A leucine on a strand of the target, a cell surface protein from Bacillota, lay among serines and threonines, offering a nonpolar foothold on a largely polar face. The binder was a nanobody, numbered here sequentially along its chain.

Target: MKKRSIRTGNLFALLTPVLLICAENPIYAATTQTAGSATVSYHVDPAYQVTIPVDTSMRFNETETSYGNIVVEQAQIEDGKCIQVSLLSDLNLKNSNNSKAVIPYQILAQDEAGSRPFTSAQYTKAGEETPLTIAIKKEDWKKAAAGEYADTVTFTISYVDKSE

Starting nanobody: QVQLVESGGGLVQAGGSLRLSCTASGRGFRILQMAWFRQAPGKEREFLATVIWINGSTYYMDSVKGRFTISRDKGKNTVYLQMDSLKPEDTAVYYCTAIAIIEDPEQYWGQGTQVTVSS

Computed backbone of the complex, before any changes:
């Protein structure tokens, strides 16, 4: 049986509990980021700017307006896995006083091949971005009744196997 | 094209249960994700729950968490919504949606099924 002689006056050991507490960040030792956020919601008003009391609304008849980027801030992931970002929306800006009055729109992703409707993308590296654009057809602008229009867009973020 | 058909809606007493189903059909597609939305009269369509097809991971809005359960049957291309402890404020048209790939990912919608919860 191994024995240690512990003889020292150890009231200074009480001072070390403060250091042990600071040195012990074991809370992060189980940083099983198992879940992360499952859903990210993004409101339309600031990006689409179709709010009628504001001077900065989308210009009438503009067919494309910059919305912003999906940006991967951190990606420490396994080989063969990816981060899937999906967007769910009925793609209608709804009049606040009459939900049957709508302006249909698209959310477009811009890449090297051009623009296309965005529904889902997969990412593997921090720093990857997808610029998004709100697109409204000229015809649909002309049909719109006056009023404040908005839509709620749901983003989901999942850690999945890469799609082939 | 991909078509989504919901079923299982109806009239139910408060505190009761319903199970909704939605089946995707078409040619040469695969499902990435399916979800349920609802739209109550005079309100915006709202997201309720989603399932990631490949691994079965689920997410719920707080308003339905613990009462509603989304599940899938990959062999039948079918998503389910089990709705328990129904309340009158759950009265809405319930919509199925899917993100599916033929060439590129696209979102598809069902026609909706009415759920009415009486007091």
């Amino acid at each position: 049986m191994k024995k240690r002689s512990i003889r020292t006056g150890n009231l200074f050991a009480l001072l070390t509990p403060v250091l042990l507490i600071c040195a012990e960040n074991p809370i992060y030792a189980a940083t099983t980021q198992t879940a992360g956020s499952a859903t990210v919601s993004y409101h339309v008003d600031p990006a689409y700017q179709v709010t009628i009391p504001v001077d900065t609304s989308m210009r009438f008849n503009e067919t494309e307006t910059s919305y912003g980027n999906i940006v991967v801030e951190q990606a420490q992931i396994e080989d063969g896995k990816c981060i899937q970002v999906s967007l769910l929306s009925d793609l209608n800006l709804k009049n606040s006083n009459n939900s049957k009055a709508v302006i249909p729109y698209q959310i477009l992703a811009q890449d090297e091949a051009g623009s296309r409707p965005f529904t889902s993308a997969q990412y593997t590296k921090a720093g990857e971005e997808t610029p998004l654009t709100i697109a409204i057809k000229k015809e649909d602008w002309k049909k719109a009744a006056a009023g404040e229009y908005a839509d709620t867009v749901t983003f989901t973020i999942s850690y999945v196997d890469k799609s082939e | 094209q991909v078509q989504l058909v919901e079923s299982g809606g109806g009239l139910v007493q408060a505190g009761g249960s319903l199970r909704l189903s939605c089946t995707a059909s078409g040619r040469g597609f695969r499902i990435l994700q399916m979800a349920w939305f609802r739209q109550a009269p005079g309100k915006e369509r709202e997201f309720l729950a989603t399932v990631i097809w490949i691994n079965g991971s689920t997410y719920y809005m707080d308003s339905v968490k613990g009462r509603f359960t989304i599940s899938r049957d990959k062999g039948k291309n079918t998503v389910y919504l089990q709705m328990d402890s129904l309340k009158p404020e759950d009265t809405a048209v319930y919509y199925c949606t899917a993100i599916a790939i033929i060439e590129d990912p696209e979102q598809y919608w069902g026609q909706g099924t009415q759920v009415t919860v009486s007091s």

All structures and changes in binding were predicted by computation, and none was checked by measurement. In the starting design, the first reference, binder residues F37, F47, I99 and Q107 gathered around that leucine, target L88. Each mutant was built on the best design so far.

A35→S was expected to weaken the complex greatly. Binder A35, in CDR1, had only grazed target L88, and the mutant could not be placed reliably on the target. A hydroxyl may have been unwelcome beside the leucine, though so faint a contact hardly explained the size of the loss.

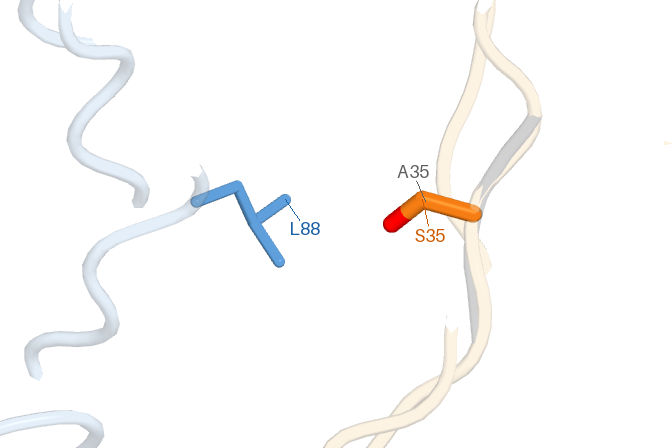
A35→S overlaid on the reference pose near target L88, with the old side chain gray, the new one orange and target residues blue. Each close-up shows one of several predicted models, with close polar atoms joined by dashes; a bond that most other predictions lack is treated as absent in the text.

With Q107→W, the predicted interface was far worse than the reference's. This CDR3 glutamine had rested against target L88, and with tryptophan no dependable pose emerged. The rigid indole was perhaps too bulky for a space shared with other side chains.

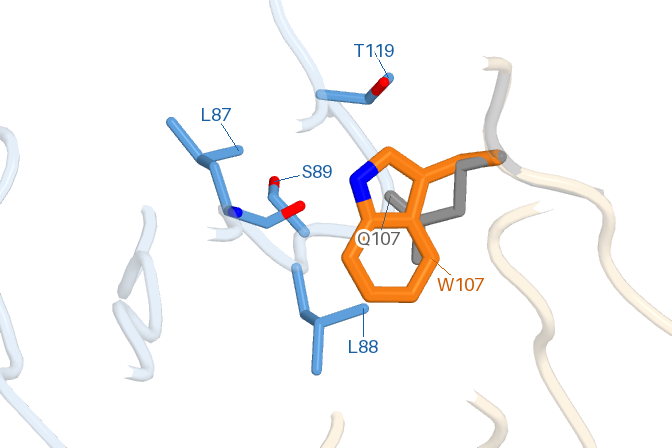
Q107→W overlaid on the reference pose, with target L87, L88, S89 and T119.

The N55→D mutant performed better than the reference in prediction. In CDR2, asparagine had just brushed target Y159 and V160, whereas aspartate settled against V160 and hydrogen-bonded to the backbone of D161. A carboxylate is a good acceptor for a backbone NH, which plausibly outweighed the nearby negative charge of D161. This mutant became the reference.

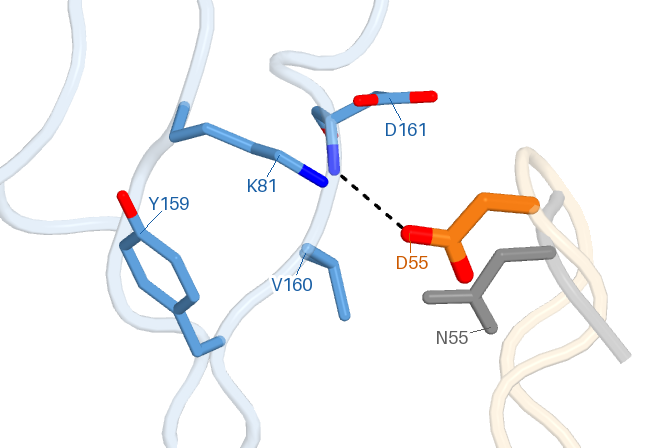
N55→D beside target K81, Y159, V160 and D161.

I52→E + D55→G was predicted to loosen the complex severely. Binder I52, also in CDR2, had lain against target S158 and V160, and D55 had supplied the backbone hydrogen bond. No convincing pose remained. Either a charge beside the valine or the missing carboxylate could have been responsible.

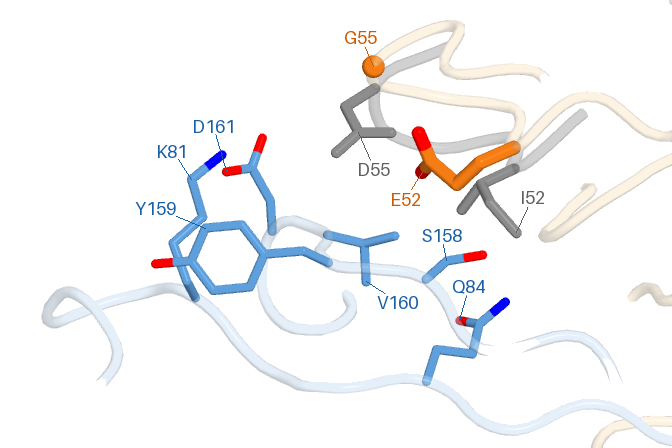
I52→E + D55→G with target Q84, S158, V160 and D161.

For D55→W, the computed interface fell far below that of the reference, and the binding geometry became uncertain. Tryptophan removed the like charge near target D161, but it probably could not replace the aspartate's backbone hydrogen bond and needed much more room.

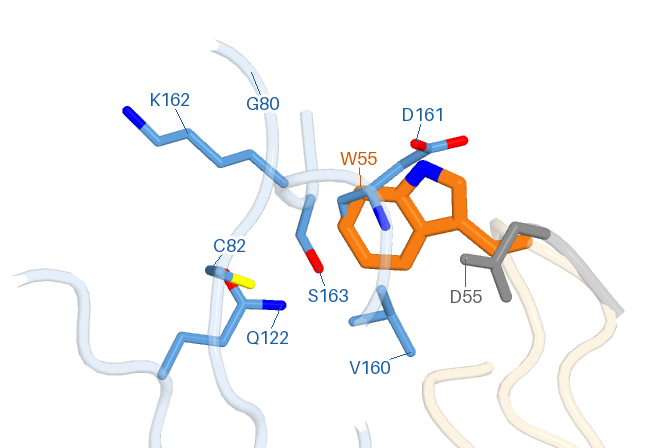
D55→W overlaid on the reference pose near target V160, D161, K162 and S163.

The D55→G + I99→E mutant fared far worse than the reference in the models. Binder I99, in CDR3, had contacted target L88, T119 and S120. Glutamate brought a charge to that partly nonpolar patch while glycine removed the side chain that bonded to target D161. No reliable pose was found, and the two effects could not be separated.

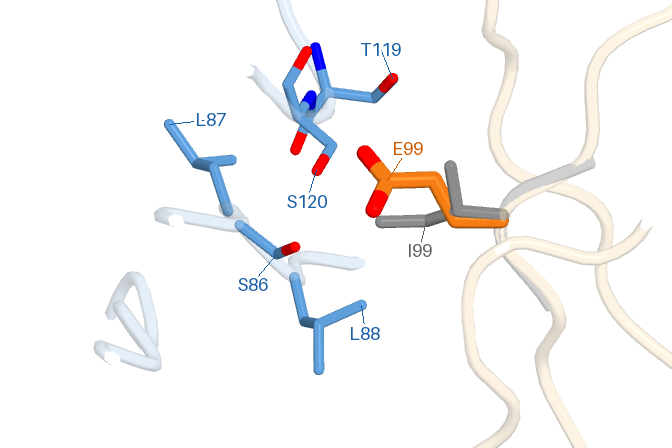
I99→E overlaid on the reference pose, with target L88, T119 and S120.

Q33→T was expected to weaken binding sharply. From CDR1, the glutamine had hydrogen-bonded to target Q84, S86 and T156, and the mutant lacked a trustworthy pose. Threonine is polar too, but was presumably too short to bridge the neighbouring strands as a long amide could.

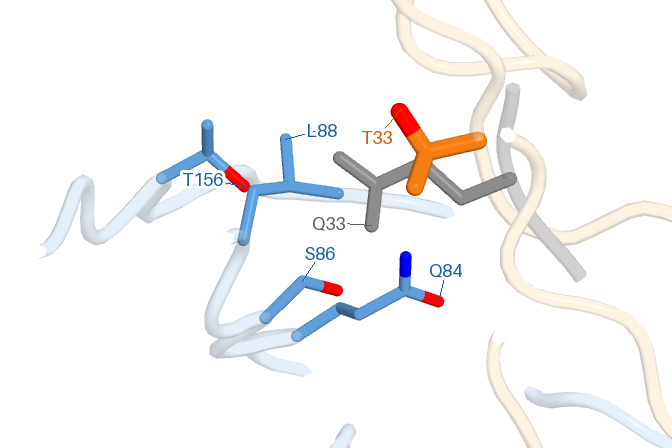
Q33→T with target Q84, S86, L88 and T156.

The interface predicted for I99→V was much poorer than the reference's. Valine kept the branched, nonpolar character and gave up only a methylene, yet the pose became doubtful. This suggested that isoleucine's full reach toward target L88, T119 and S120 mattered.

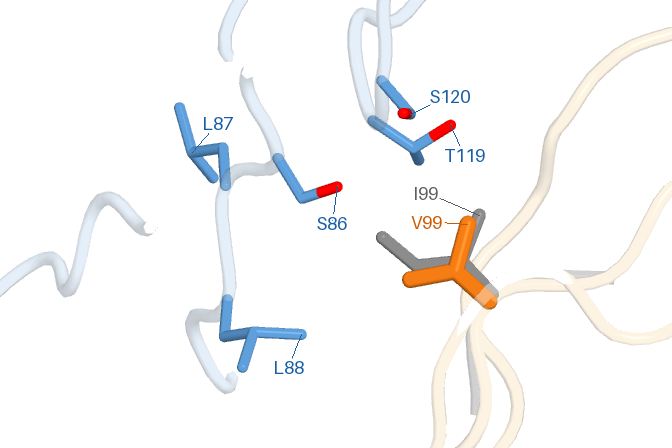
I99→V with target L88, T119 and S120.

R30→H + I99→Y performed far below the reference in prediction, with no well-defined pose. Binder R30, in CDR1, had only skimmed target S163 and E164, while I99 sat in the cluster around L88. Crowding by the tyrosine ring seemed the likelier cause, but neither swap was tested alone.

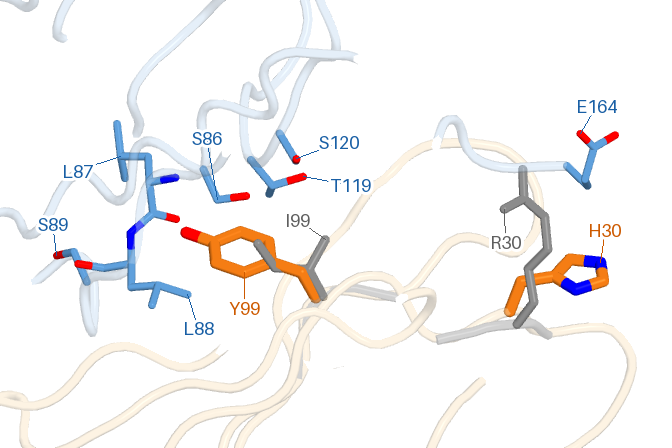
R30→H + I99→Y overlaid on the reference pose, with target L88, T119, S120 and E164.

R30→K + P105→E was expected to strengthen the complex. K30 made no lasting contact with the target. In CDR3, P105 had bonded to target T119 only through backbone, whereas E105 hydrogen-bonded to T119 and S120, including the S120 backbone. In the framework, E44 gained a hydrogen bond to target T152, and W109 one to the backbone of S89. A carboxylate suits a pair of hydroxyls, so E105 looked the likelier contributor, although the swaps were not isolated. Both were carried into the new reference.

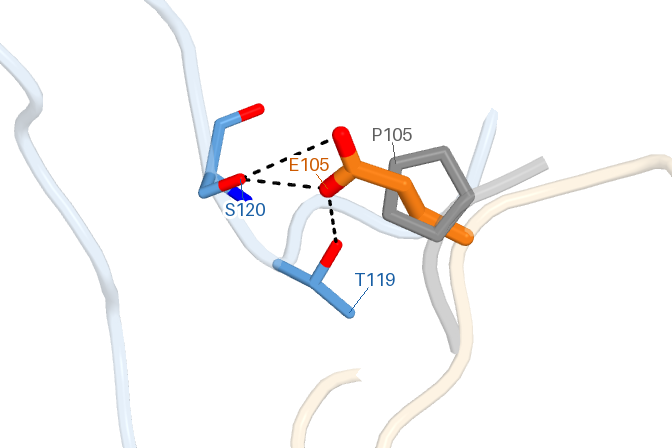
P105→E beside target T119 and S120.

With I52→T, the computed interface was far worse than that of the reference, and the binder's placement was unclear. Threonine kept the branching but was shorter and more polar, so it probably covered target S158 and V160 less well than isoleucine had.

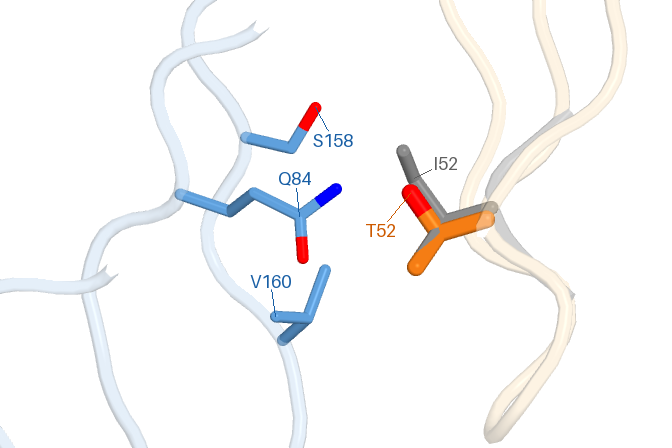
I52→T with target Q84, S158 and V160.

The D55→N mutant, which restored the starting residue, did far worse than the reference in prediction. Asparagine hydrogen-bonded to the backbone of target Y159 instead of D161 and no longer leaned on V160 and D161. Binder Q33 also lost its bond to target Q84, and binder T50 its contact with T156. Aspartate thus appeared to help seat the neighbouring parts of the binder.

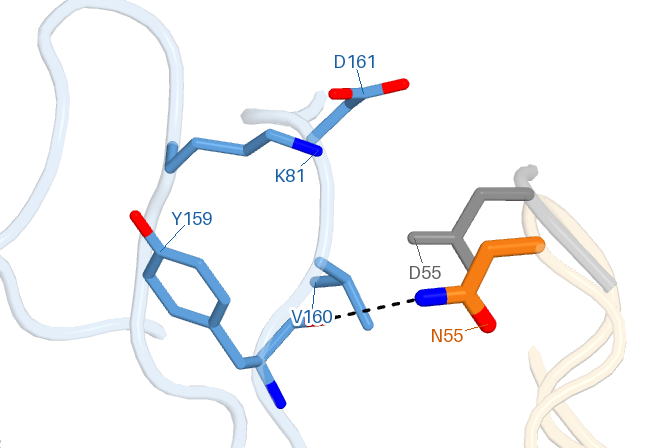
D55→N beside target K81, Y159, V160 and D161.

I52→Y + D55→F was predicted to destabilize the complex heavily, and it gave no credible pose. Two aromatic rings replaced the residues around target S158, V160 and D161. Added bulk, the lost backbone hydrogen bond or both may have been the cause.

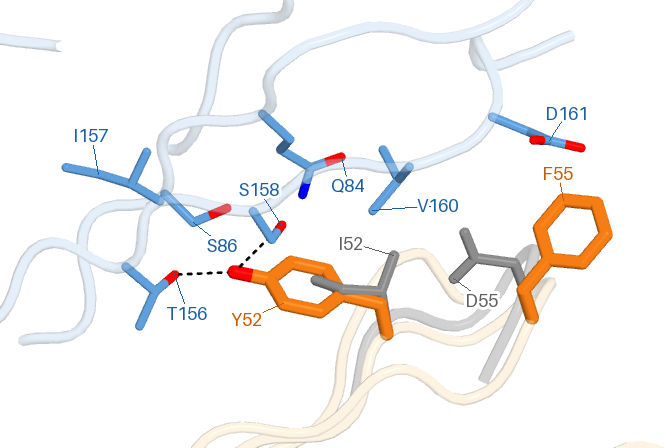
I52→Y + D55→F with target S158, V160 and D161.

For D55→L, the modelled interface was much worse than the reference's, and no pose could be trusted. Leucine resembles aspartate in shape and might have suited target V160, but its side chain cannot accept a hydrogen bond. Shape alone was apparently not enough beside the D161 backbone.

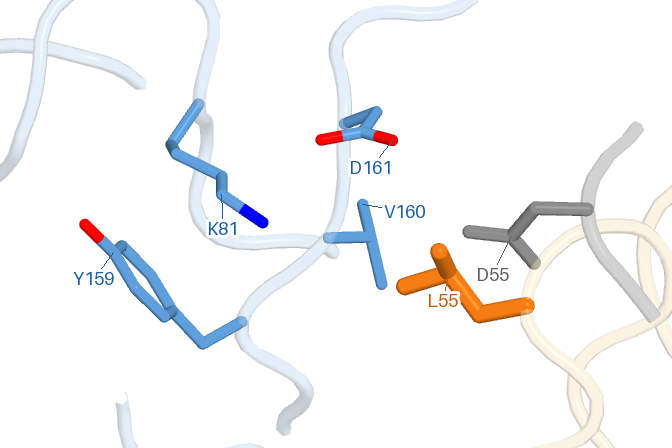
D55→L beside target K81, Y159, V160 and D161.

The Y59→V mutant was predicted to outperform the reference. The CDR2 tyrosine had made no stable contact, and valine lightly touched target I157 and S158, while binder E105 lost its bond to the S120 backbone. These contacts did not clearly explain the gain, though a smaller side chain may have let CDR2 sit more easily. The swap was kept.

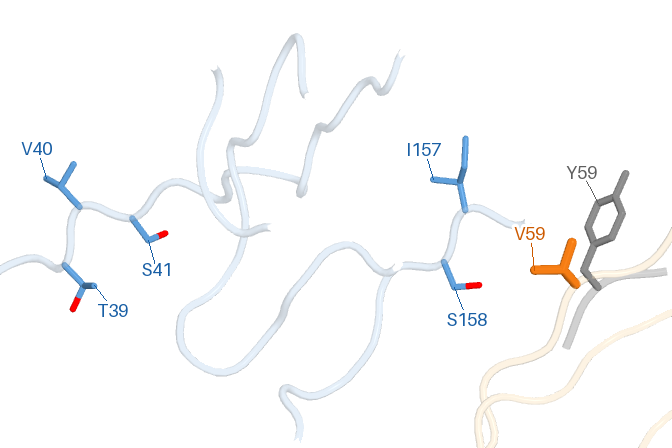
Y59→V with target S41, I157 and S158.

The best design overall carried R30→K + N55→D + Y59→V + P105→E. Its predicted binding was far better than that of the start, and its interface was modelled with confidence.

Final nanobody: QVQLVESGGGLVQAGGSLRLSCTASGRGFKILQMAWFRQAPGKEREFLATVIWIDGSTVYMDSVKGRFTISRDKGKNTVYLQMDSLKPEDTAVYYCTAIAIIEDEEQYWGQGTQVTVSS

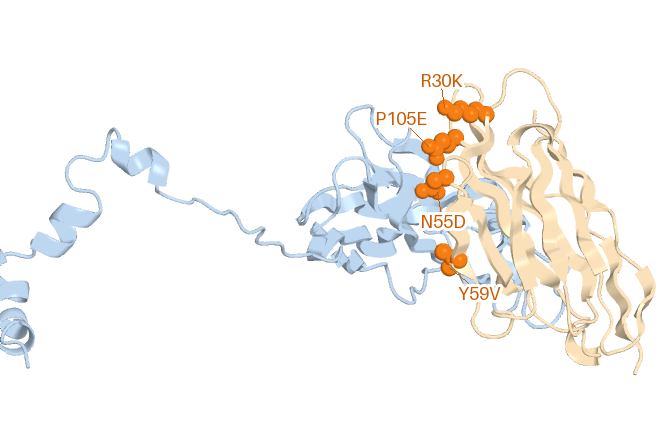
The final complex, with the target pale blue, the binder pale orange and the side chains that differ from the start as orange spheres.

For this target, the predictions favored a close-fitting cluster around L88, made of binder F37, F47, I99 and Q107, with alanine at position 35. They favored a long amide at binder position 33 to reach target Q84, S86 and T156, isoleucine at 52 over S158 and V160, and aspartate at 55 for the D161 backbone, despite the like charge. Glutamate at 105, introduced alongside K30, suited target T119 and S120, and valine was preferred to tyrosine at 59. The framework added contacts that were never varied, with R45 forming a salt bridge to target D90, E44 bonding to T152 and W109 lying against S89 and D90. The swaps to avoid, by these predictions, were shorter side chains at 33, 52 or 99, serine at 35, tryptophan at 107, and neutral replacements for D55.